# Minibinder design against a bacterial DinB family protein

Target, a bacterial DinB family protein: MADPLLETWQINARVVLYVLDAVDEAVFSLPAAAKGRSAPQMFAHIHDVRVMWLASGKALPDGIAKLGKQDRYDRETLRAALESSGQGIETMVASALETGKRVPGFKPHTPAFVGYLISHEGYHLGEIGVALREAGFPLDRKTAFGMWEWGVR

Starting minibinder, 71 residues: GEEEKIERIKELIRRLYEKNGDDNGFLPYDAHMMIMMVEDDLDNGFAILDYLEDEFPDDDDVEEIKEILEN

Predicted starting complex, target first:
């Protein structure tokens, strides 16, 4: 039986990819935001924060690096990054559960770390929705509802 | 010492948040995460610095963080 905490993280990681996959292709050709982050930049930021936690935990896999702030990203680059960093976080959480130790750099404990990271990513998914609407490419209603269907993502 | 370096870096991160606020995509979450990471281990500062140099490439506080970590 899968550990419920690991499953919770896995669901969140899949939800982020689900939203990314629904973004209109035209969005990835738009110029960078004048202020704040564009929707593609927010996906890159989600990945880069995961990378920072992995670096703190000495768990950063070879071949995974931050994307950094760029004017544009293509969908496949973001997708590959998020897939790999999502798996990295899963491995780090599994190790923390196995050893009984905290995720390095985080207090109080591993379940709170997962909640903390999911909360950050959820915040940015909300901002992504707003940025997409303001750019003229709102998420369709199926996706806006579907990202909350954690039982099936 | 090391504790003094940690406390200075925490202060510089707080200043970066105050200068750049939510309007520029530097959230209270980001600042708090970085503060926790450096408080746990000064060497976590290098991952933090790498991120901050991309976000704020000309900032004097970022340069001071770099100097602290490299000396």

The site on the target combined helical residues (H45, V49, M52, W53, A55, S56, Y116, L117, H120) with loop residues (K35, G36, R37, K58, K66, G68, K69, P104, G105, F106). The binder faced it mainly with its second and third helices and the loop preceding helix 2.

All structures here were modelled, and every statement about binding is a prediction drawn from those models, with nothing measured. Each candidate added mutations to the baseline, the best binder up to that point, and was compared with it.

## Candidate 1: D54S

D54S, in helix 3, scored below the baseline in the prediction. The aspartate had formed a salt bridge with target K66. Serine still touched K66 and hydrogen-bonded to the backbone of target K69, but a neutral hydroxyl probably could not make up for the lost charge pair. The mutation was dropped.

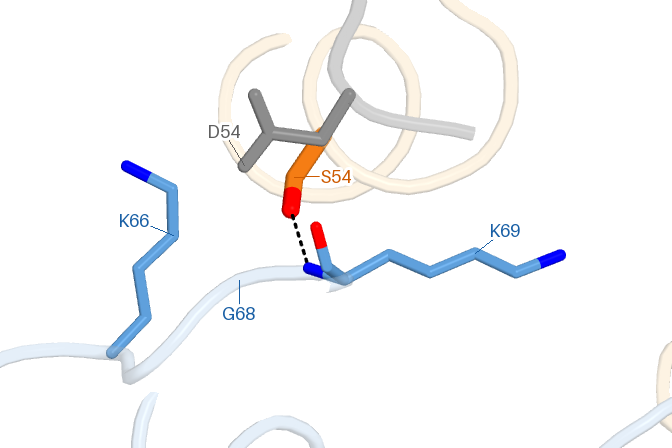
D54S beside target K66, G68 and K69, with the old side chain in gray, the new one in orange and target residues in blue. Throughout, dashed lines are the polar contacts of just the one model drawn; some don't hold up in repeat predictions, and the text doesn't count them.

## Candidate 2: I48V

Predicted affinity was about unchanged by I48V, also in helix 3. Both side chains only grazed target M52, so the missing methyl group had little to lose there. Binder M36 lost contact with target Y116 at no evident cost. The baseline kept I48.

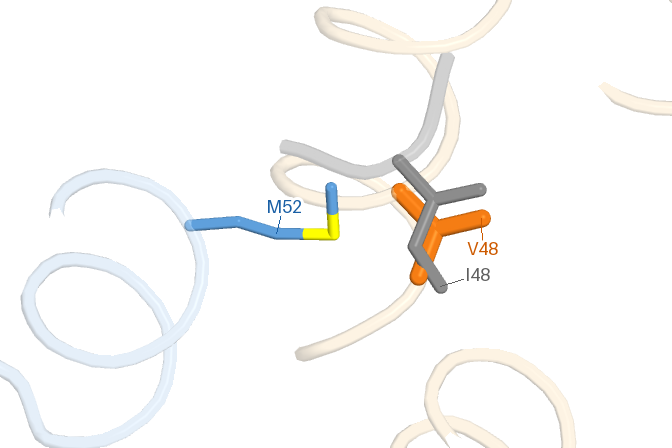
I48V near target M52.

## Candidate 3: D54K

With D54K, predicted affinity fell sharply. The model could not place this binder with confidence, so there were no new contacts to read. Lysine would put a positive charge where aspartate had paired with target K66, and repulsion could explain why it fared worse than neutral serine. D54 stayed.

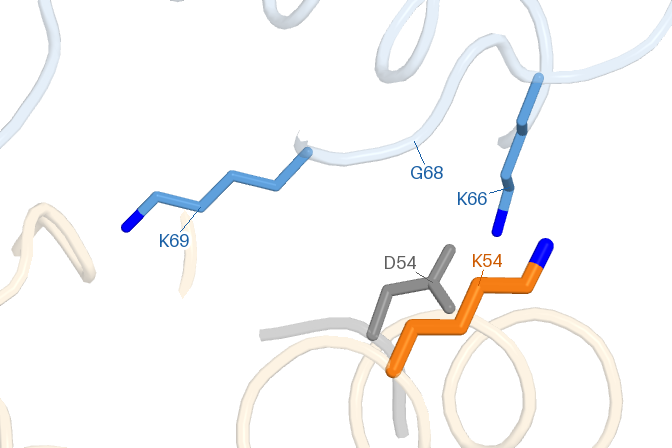
D54K with target K66, G68 and K69.

## Candidate 4: Y29H and M33L

The helix 2 pair Y29H and M33L came out far behind in the prediction. Y29 had rested against target Y116 and H120. Histidine left Y116, hydrogen-bonding to target H120 and H124 and lying against H120 and Y123. M33 had reached target V49, M52 and W53, whereas the shorter, branched leucine reached only W53.

Binder D30 gained a salt bridge to target R37, and binder D54 packed against target K66. The lost hydrophobic contact plausibly outweighed these gains, though the cost could not be divided between the mutations. Neither was kept.

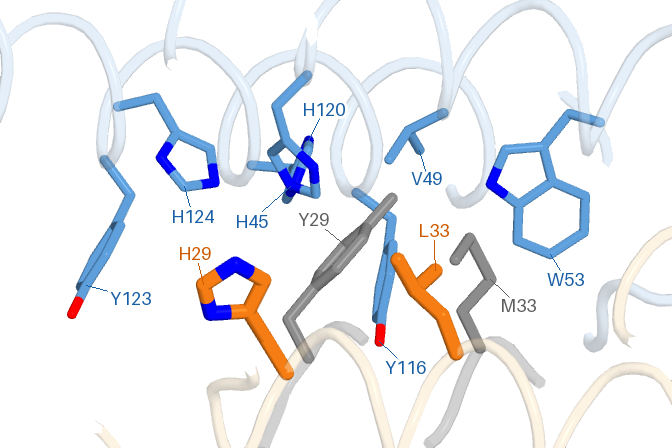
Y29H and M33L among target H45, V49, W53, Y116, H120, Y123 and H124.

## Candidate 5: M37Y

The M37Y candidate was predicted to bind much more weakly. In helix 2, the flexible methionine had lain against target M52 and W53. Tyrosine gave no reliable pose, so a poor fit of its rigid ring was only a possible explanation. M37 was retained.

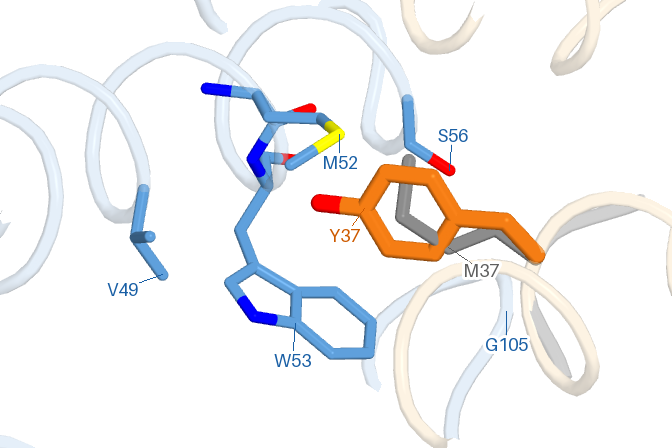
M37Y with target V49, M52, W53, S56 and G105.

## Candidate 6: L27G and M37S

Together, L27G and M37S were expected to reduce affinity greatly. Glycine removed the contact that L27, in the loop before helix 2, had made with target Y123. Serine gave up M37's packing on target M52 and W53 and only brushed target S56 and G105. Two hydrophobic contacts thus disappeared at once, and this candidate alone could not say which mattered more. The pair was discarded.

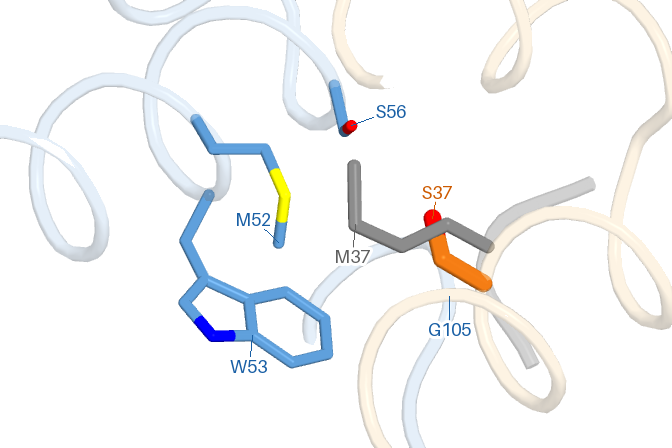
M37S near target M52, W53, S56 and G105.

## Candidate 7: L27G and D40E

The combination of L27G and D40E came out ahead in the prediction. Position 27 again lost target Y123. In helix 2, D40 had formed a salt bridge with target R102 and both touched G105 and hydrogen-bonded to its backbone. Glutamate, one carbon longer, kept the salt bridge, lost the hydrogen bond and lay against target P104 as well as G105.

Elsewhere, binder Y29 gained packing on target V49 and a hydrogen bond to target W53, and binder D41 paired with target K58. Binder G25 lost its backbone hydrogen bond to target R37. The gain may have come from this wider resettling, and neither mutation could be credited alone. Since L27G was tolerated here, M37S became the likelier cause of the previous loss. Both L27G and D40E entered the baseline.

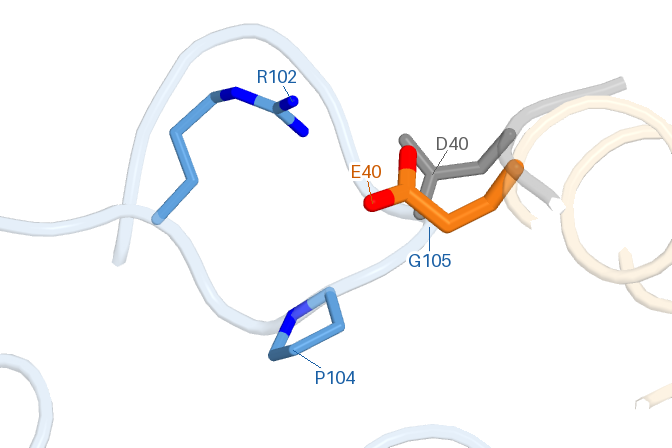
D40E beside target R102, P104 and G105.

## Candidate 8: A47I

Predicted affinity rose with A47I, in helix 3. Alanine had scarcely reached target M52, while isoleucine packed against target M52, A55 and S56. The larger hydrophobic side chain appeared to fill space left open along this target helix. Hydrogen bonds to target R37 also appeared, from binder Y51 and the backbone of binder G25. A47I was carried forward alongside L27G and D40E.

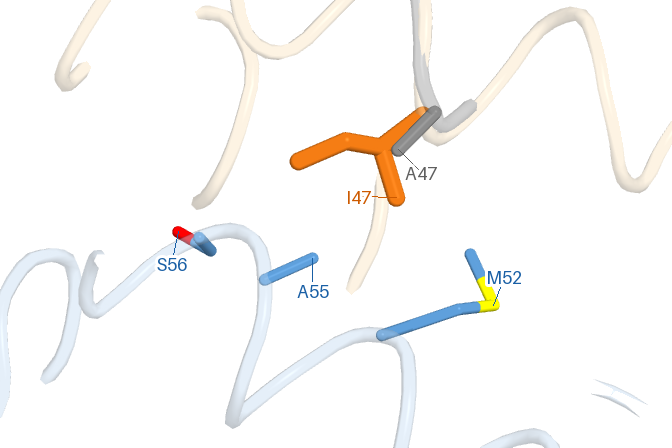
A47I against target M52, A55 and S56.

## Candidate 9: G25D and Y29I

G25D with Y29I scored far below the new baseline. At loop position 25, aspartate preserved the backbone hydrogen bond to target R37 and added contact with target G36. Isoleucine at 29 still touched target Y116 and H120, with a backbone hydrogen bond to Y116, but lost tyrosine's packing on target V49 and its hydrogen bond to W53. The contacts pointed toward position 29, without proving it. The baseline stood.

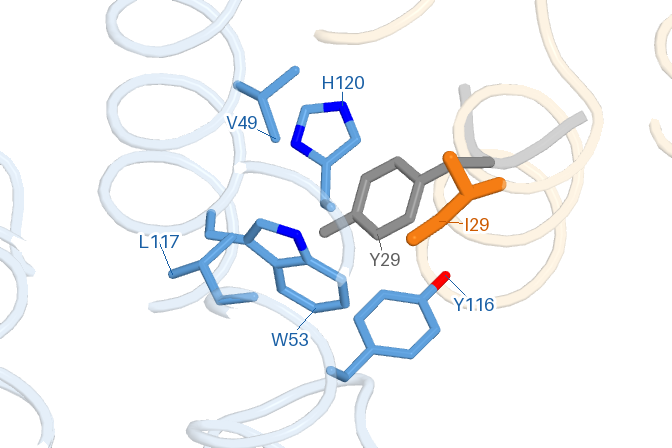
Y29I among target V49, W53, Y116, L117 and H120.

## Candidate 10: G25D and G27E

The loop mutations G25D and G27E were predicted to weaken binding. D25 kept the backbone bond to target R37, touched G36 and formed a salt bridge with target K69. E27 reached target Y123, which glycine had not, but brought its negative charge close to target E127, a possible source of repulsion. Meanwhile, target R37 lost its salt bridge with binder E55 and gained one with binder D30. Neither mutation was adopted.

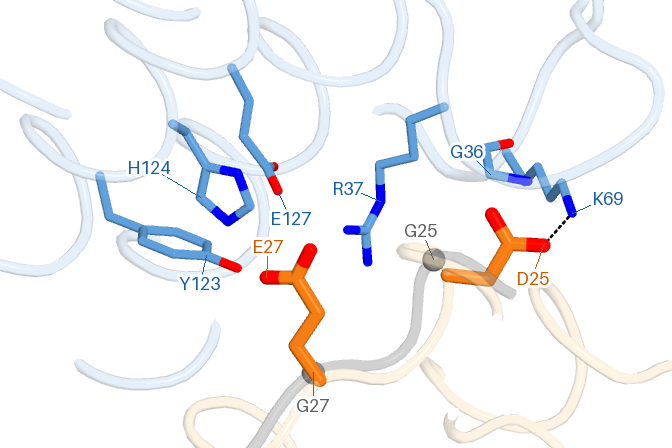
G25D and G27E with target G36, R37, K69, Y123, H124 and E127.

## Candidate 11: Y29I and D60E

A large drop in predicted affinity followed Y29I combined with D60E. Isoleucine again held on to target Y116 and H120 while losing V49 and W53. Position 60, in helix 4, made no consistent contact with the target as either acid, which left Y29I the more likely cause. Both were set aside.

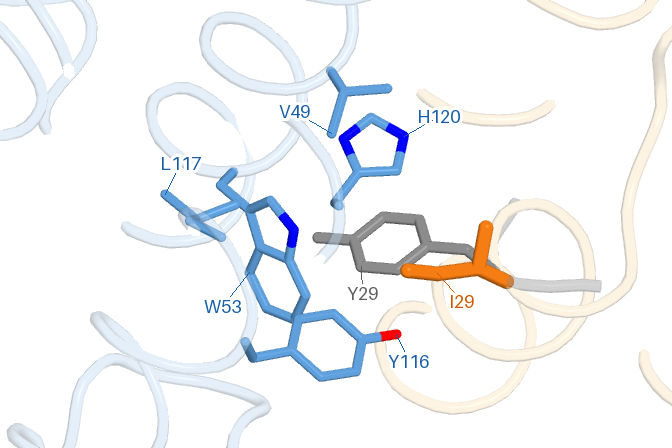
Y29I with target V49, W53, Y116, L117 and H120.

## Candidate 12: G25D

On its own, G25D came out behind in the prediction. As in candidate 10, aspartate kept the backbone bond to target R37 and added contact with G36 and a salt bridge to K69, while binder D30 replaced binder E55 as the partner of R37. The contacts did not clearly explain the loss. That exchange may have been unfavorable, or the loop may have needed glycine's backbone freedom. The result also showed that candidate 10's decline did not require G27E. G25 stayed.

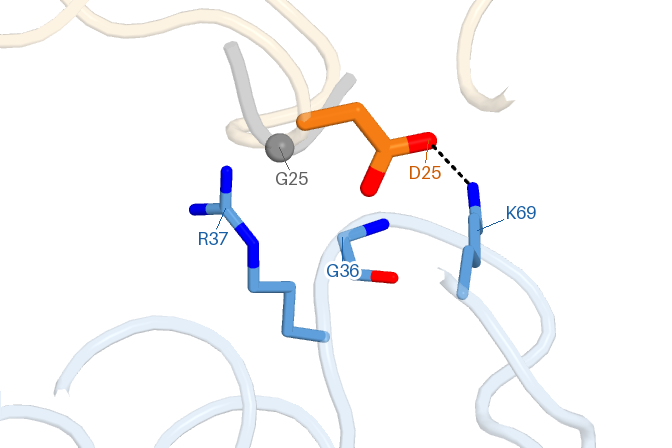
G25D beside target G36, R37 and K69.

## Candidate 13: Y29I

Y29I alone was predicted to bind far more weakly, enough to account for the large losses in candidates 9 and 11. Isoleucine packed on target Y116 and H120 and made a backbone hydrogen bond to Y116, but reached neither V49 nor W53. Tyrosine's long ring and hydroxyl apparently bridged the two target helices in a way that a short aliphatic side chain could not. Y29 was retained.

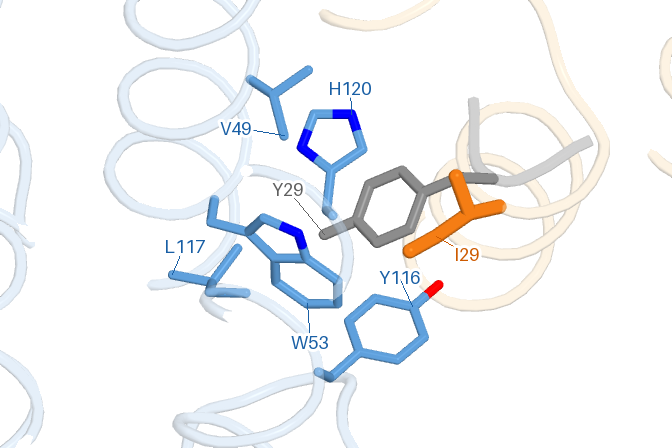
Y29I near target V49, W53, Y116, L117 and H120.

## Candidate 14: E2K

E2K, in helix 1, scored about level with the baseline. Neither glutamate nor lysine held any contact with the target. Unlike the charge reversal at position 54, this one had no partner to disturb. It was not carried forward.

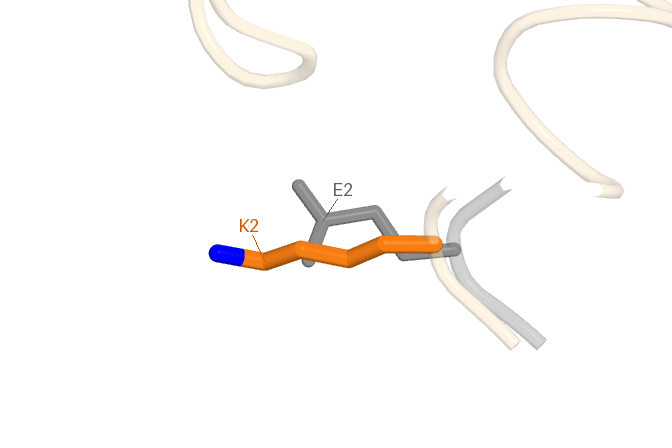
E2K, with no target residue close enough to be drawn.

## Candidate 15: E40M and I47V

Pairing E40M with I47V was expected to reduce affinity. In this baseline, E40 lay against target P104 and G105, and its earlier salt bridge to R102 was no longer seen. Methionine kept G105 but traded P104 for target W53. At 47, the smaller valine kept target M52 and A55 but fell short of S56.

Binder Y29 also lost target V49 and W53, and binder M37 lost target S56, while binder D30 gained a salt bridge to target R37. Looser packing along the target helix was a plausible cause, though neither mutation was isolated. The baseline was unchanged.

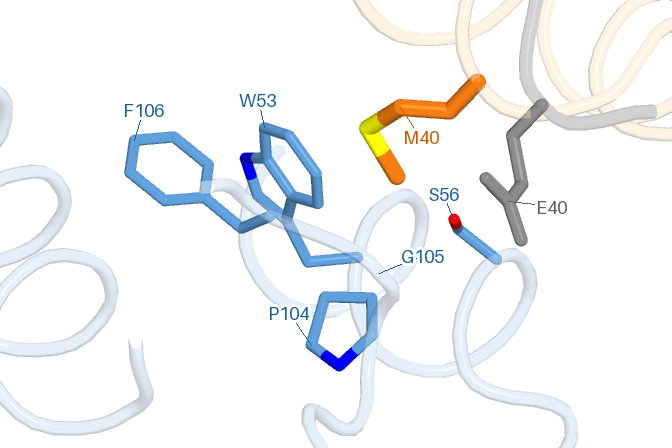
E40M with target W53, S56, P104, G105 and F106.

## Candidate 16: M37Y

Tried on the updated baseline, M37Y came out far behind in the prediction. This time a pose was available. Tyrosine touched target M52, W53 and S56, as methionine had, and added hydrogen bonds to the backbones of M52 and W53. However, binder N44 lost both its hydrogen bond and its packing with target S56, and binder Y29 lost target V49. The ring seemed to make its own contacts at the expense of others. M37 stayed.

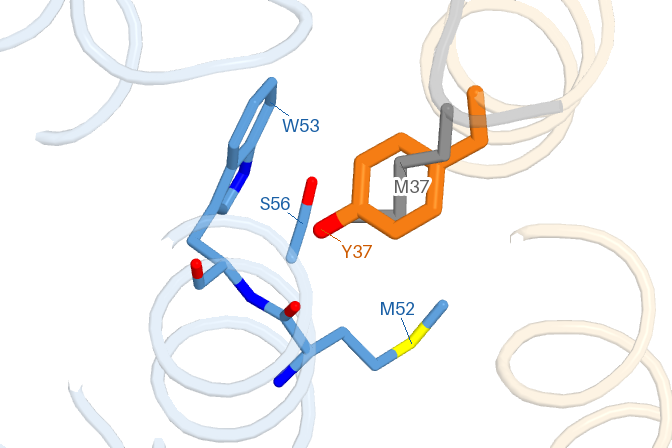
M37Y against target M52, W53 and S56.

## Candidate 17: H32W

Predicted affinity fell steeply with H32W, in helix 2. Histidine only skimmed target Y116 in this baseline, and tryptophan packed against it. Binder Y29, one helical turn away, lost its packing on target V49 and its hydrogen bond to W53, suggesting that the bulky indole had disturbed a more valuable interaction. The mutation was dropped.

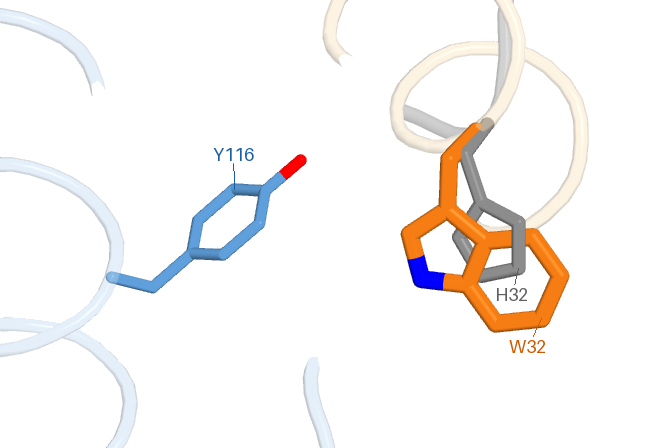
H32W beside target Y116.

## Candidate 18: Y29F and M37L

Y29F together with M37L scored below the baseline. Phenylalanine preserved the packing on target V49, Y116 and H120, but had no hydroxyl to bond with W53. Leucine at 37 kept target W53 and lost M52 and S56. Binder N44 lost its hydrogen bond to target S56, and binder Y51 shifted its packing from target H45 to D48.

Either mutation could have caused the decline. It was milder than with Y29I, consistent with a large aromatic ring doing part of tyrosine's job. Neither was kept.

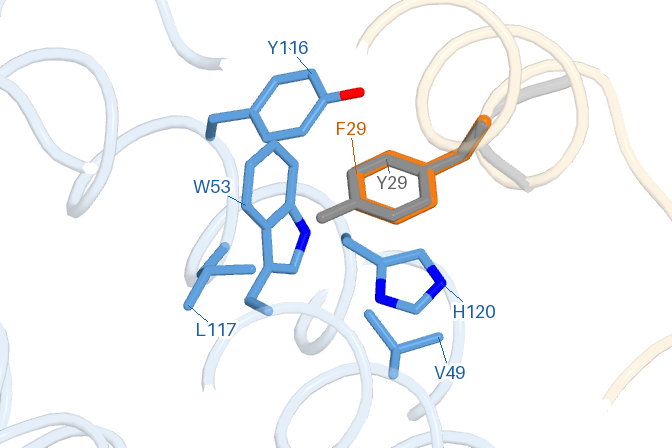
Y29F among target V49, W53, Y116, L117 and H120.

## The final design

The best design was candidate 8, carrying L27G, D40E and A47I. It was predicted to bind far more tightly than the starting minibinder, and its interface was modelled with confidence.

Final sequence: GEEEKIERIKELIRRLYEKNGDDNGFGPYDAHMMIMMVEEDLDNGFIILDYLEDEFPDDDDVEEIKEILEN

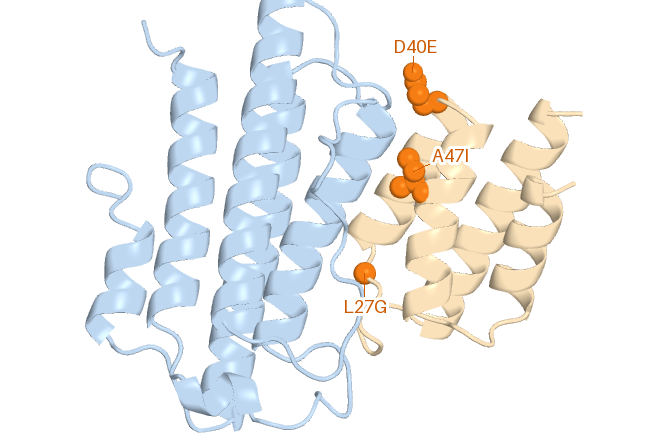
The final complex, with the target in pale blue, the binder in pale orange and the side chains that differ from the start as orange spheres.

## What this target wants from a binder

The predictions favored a closely fitted hydrophobic core over target V49, M52, W53, A55 and S56. Binder M33, M34, M37 and I47 supplied it, with M36 against target F106 and N44 hydrogen-bonded to S56. Position 37 did best with long, flexible methionine, and position 47 preferred isoleucine to alanine. Position 29 favored tyrosine, whose ring spanned target V49, Y116 and H120 while it hydrogen-bonded to W53.

Around that core, the models favored acidic residues facing the target's basic loops: binder D50 and D54 at target K66, and binder E55 at target R37 and K69. Binder Y51 hydrogen-bonded to target R37 and H45, although its role was never probed by mutation. Glycine suited position 25, and G27 with E40, which lay against target P104 and G105, was favored as a pair.

The predictions argued against removing or reversing the charge at binder position 54, shortening the side chain at 29, putting aspartate at 25, and adding bulky rings at 32 or 37. Candidates with leucine at 33, or leucine or serine at 37, also fell behind, though always with a second mutation. A new contact was often not worth having when it displaced an existing one, especially those of binder Y29.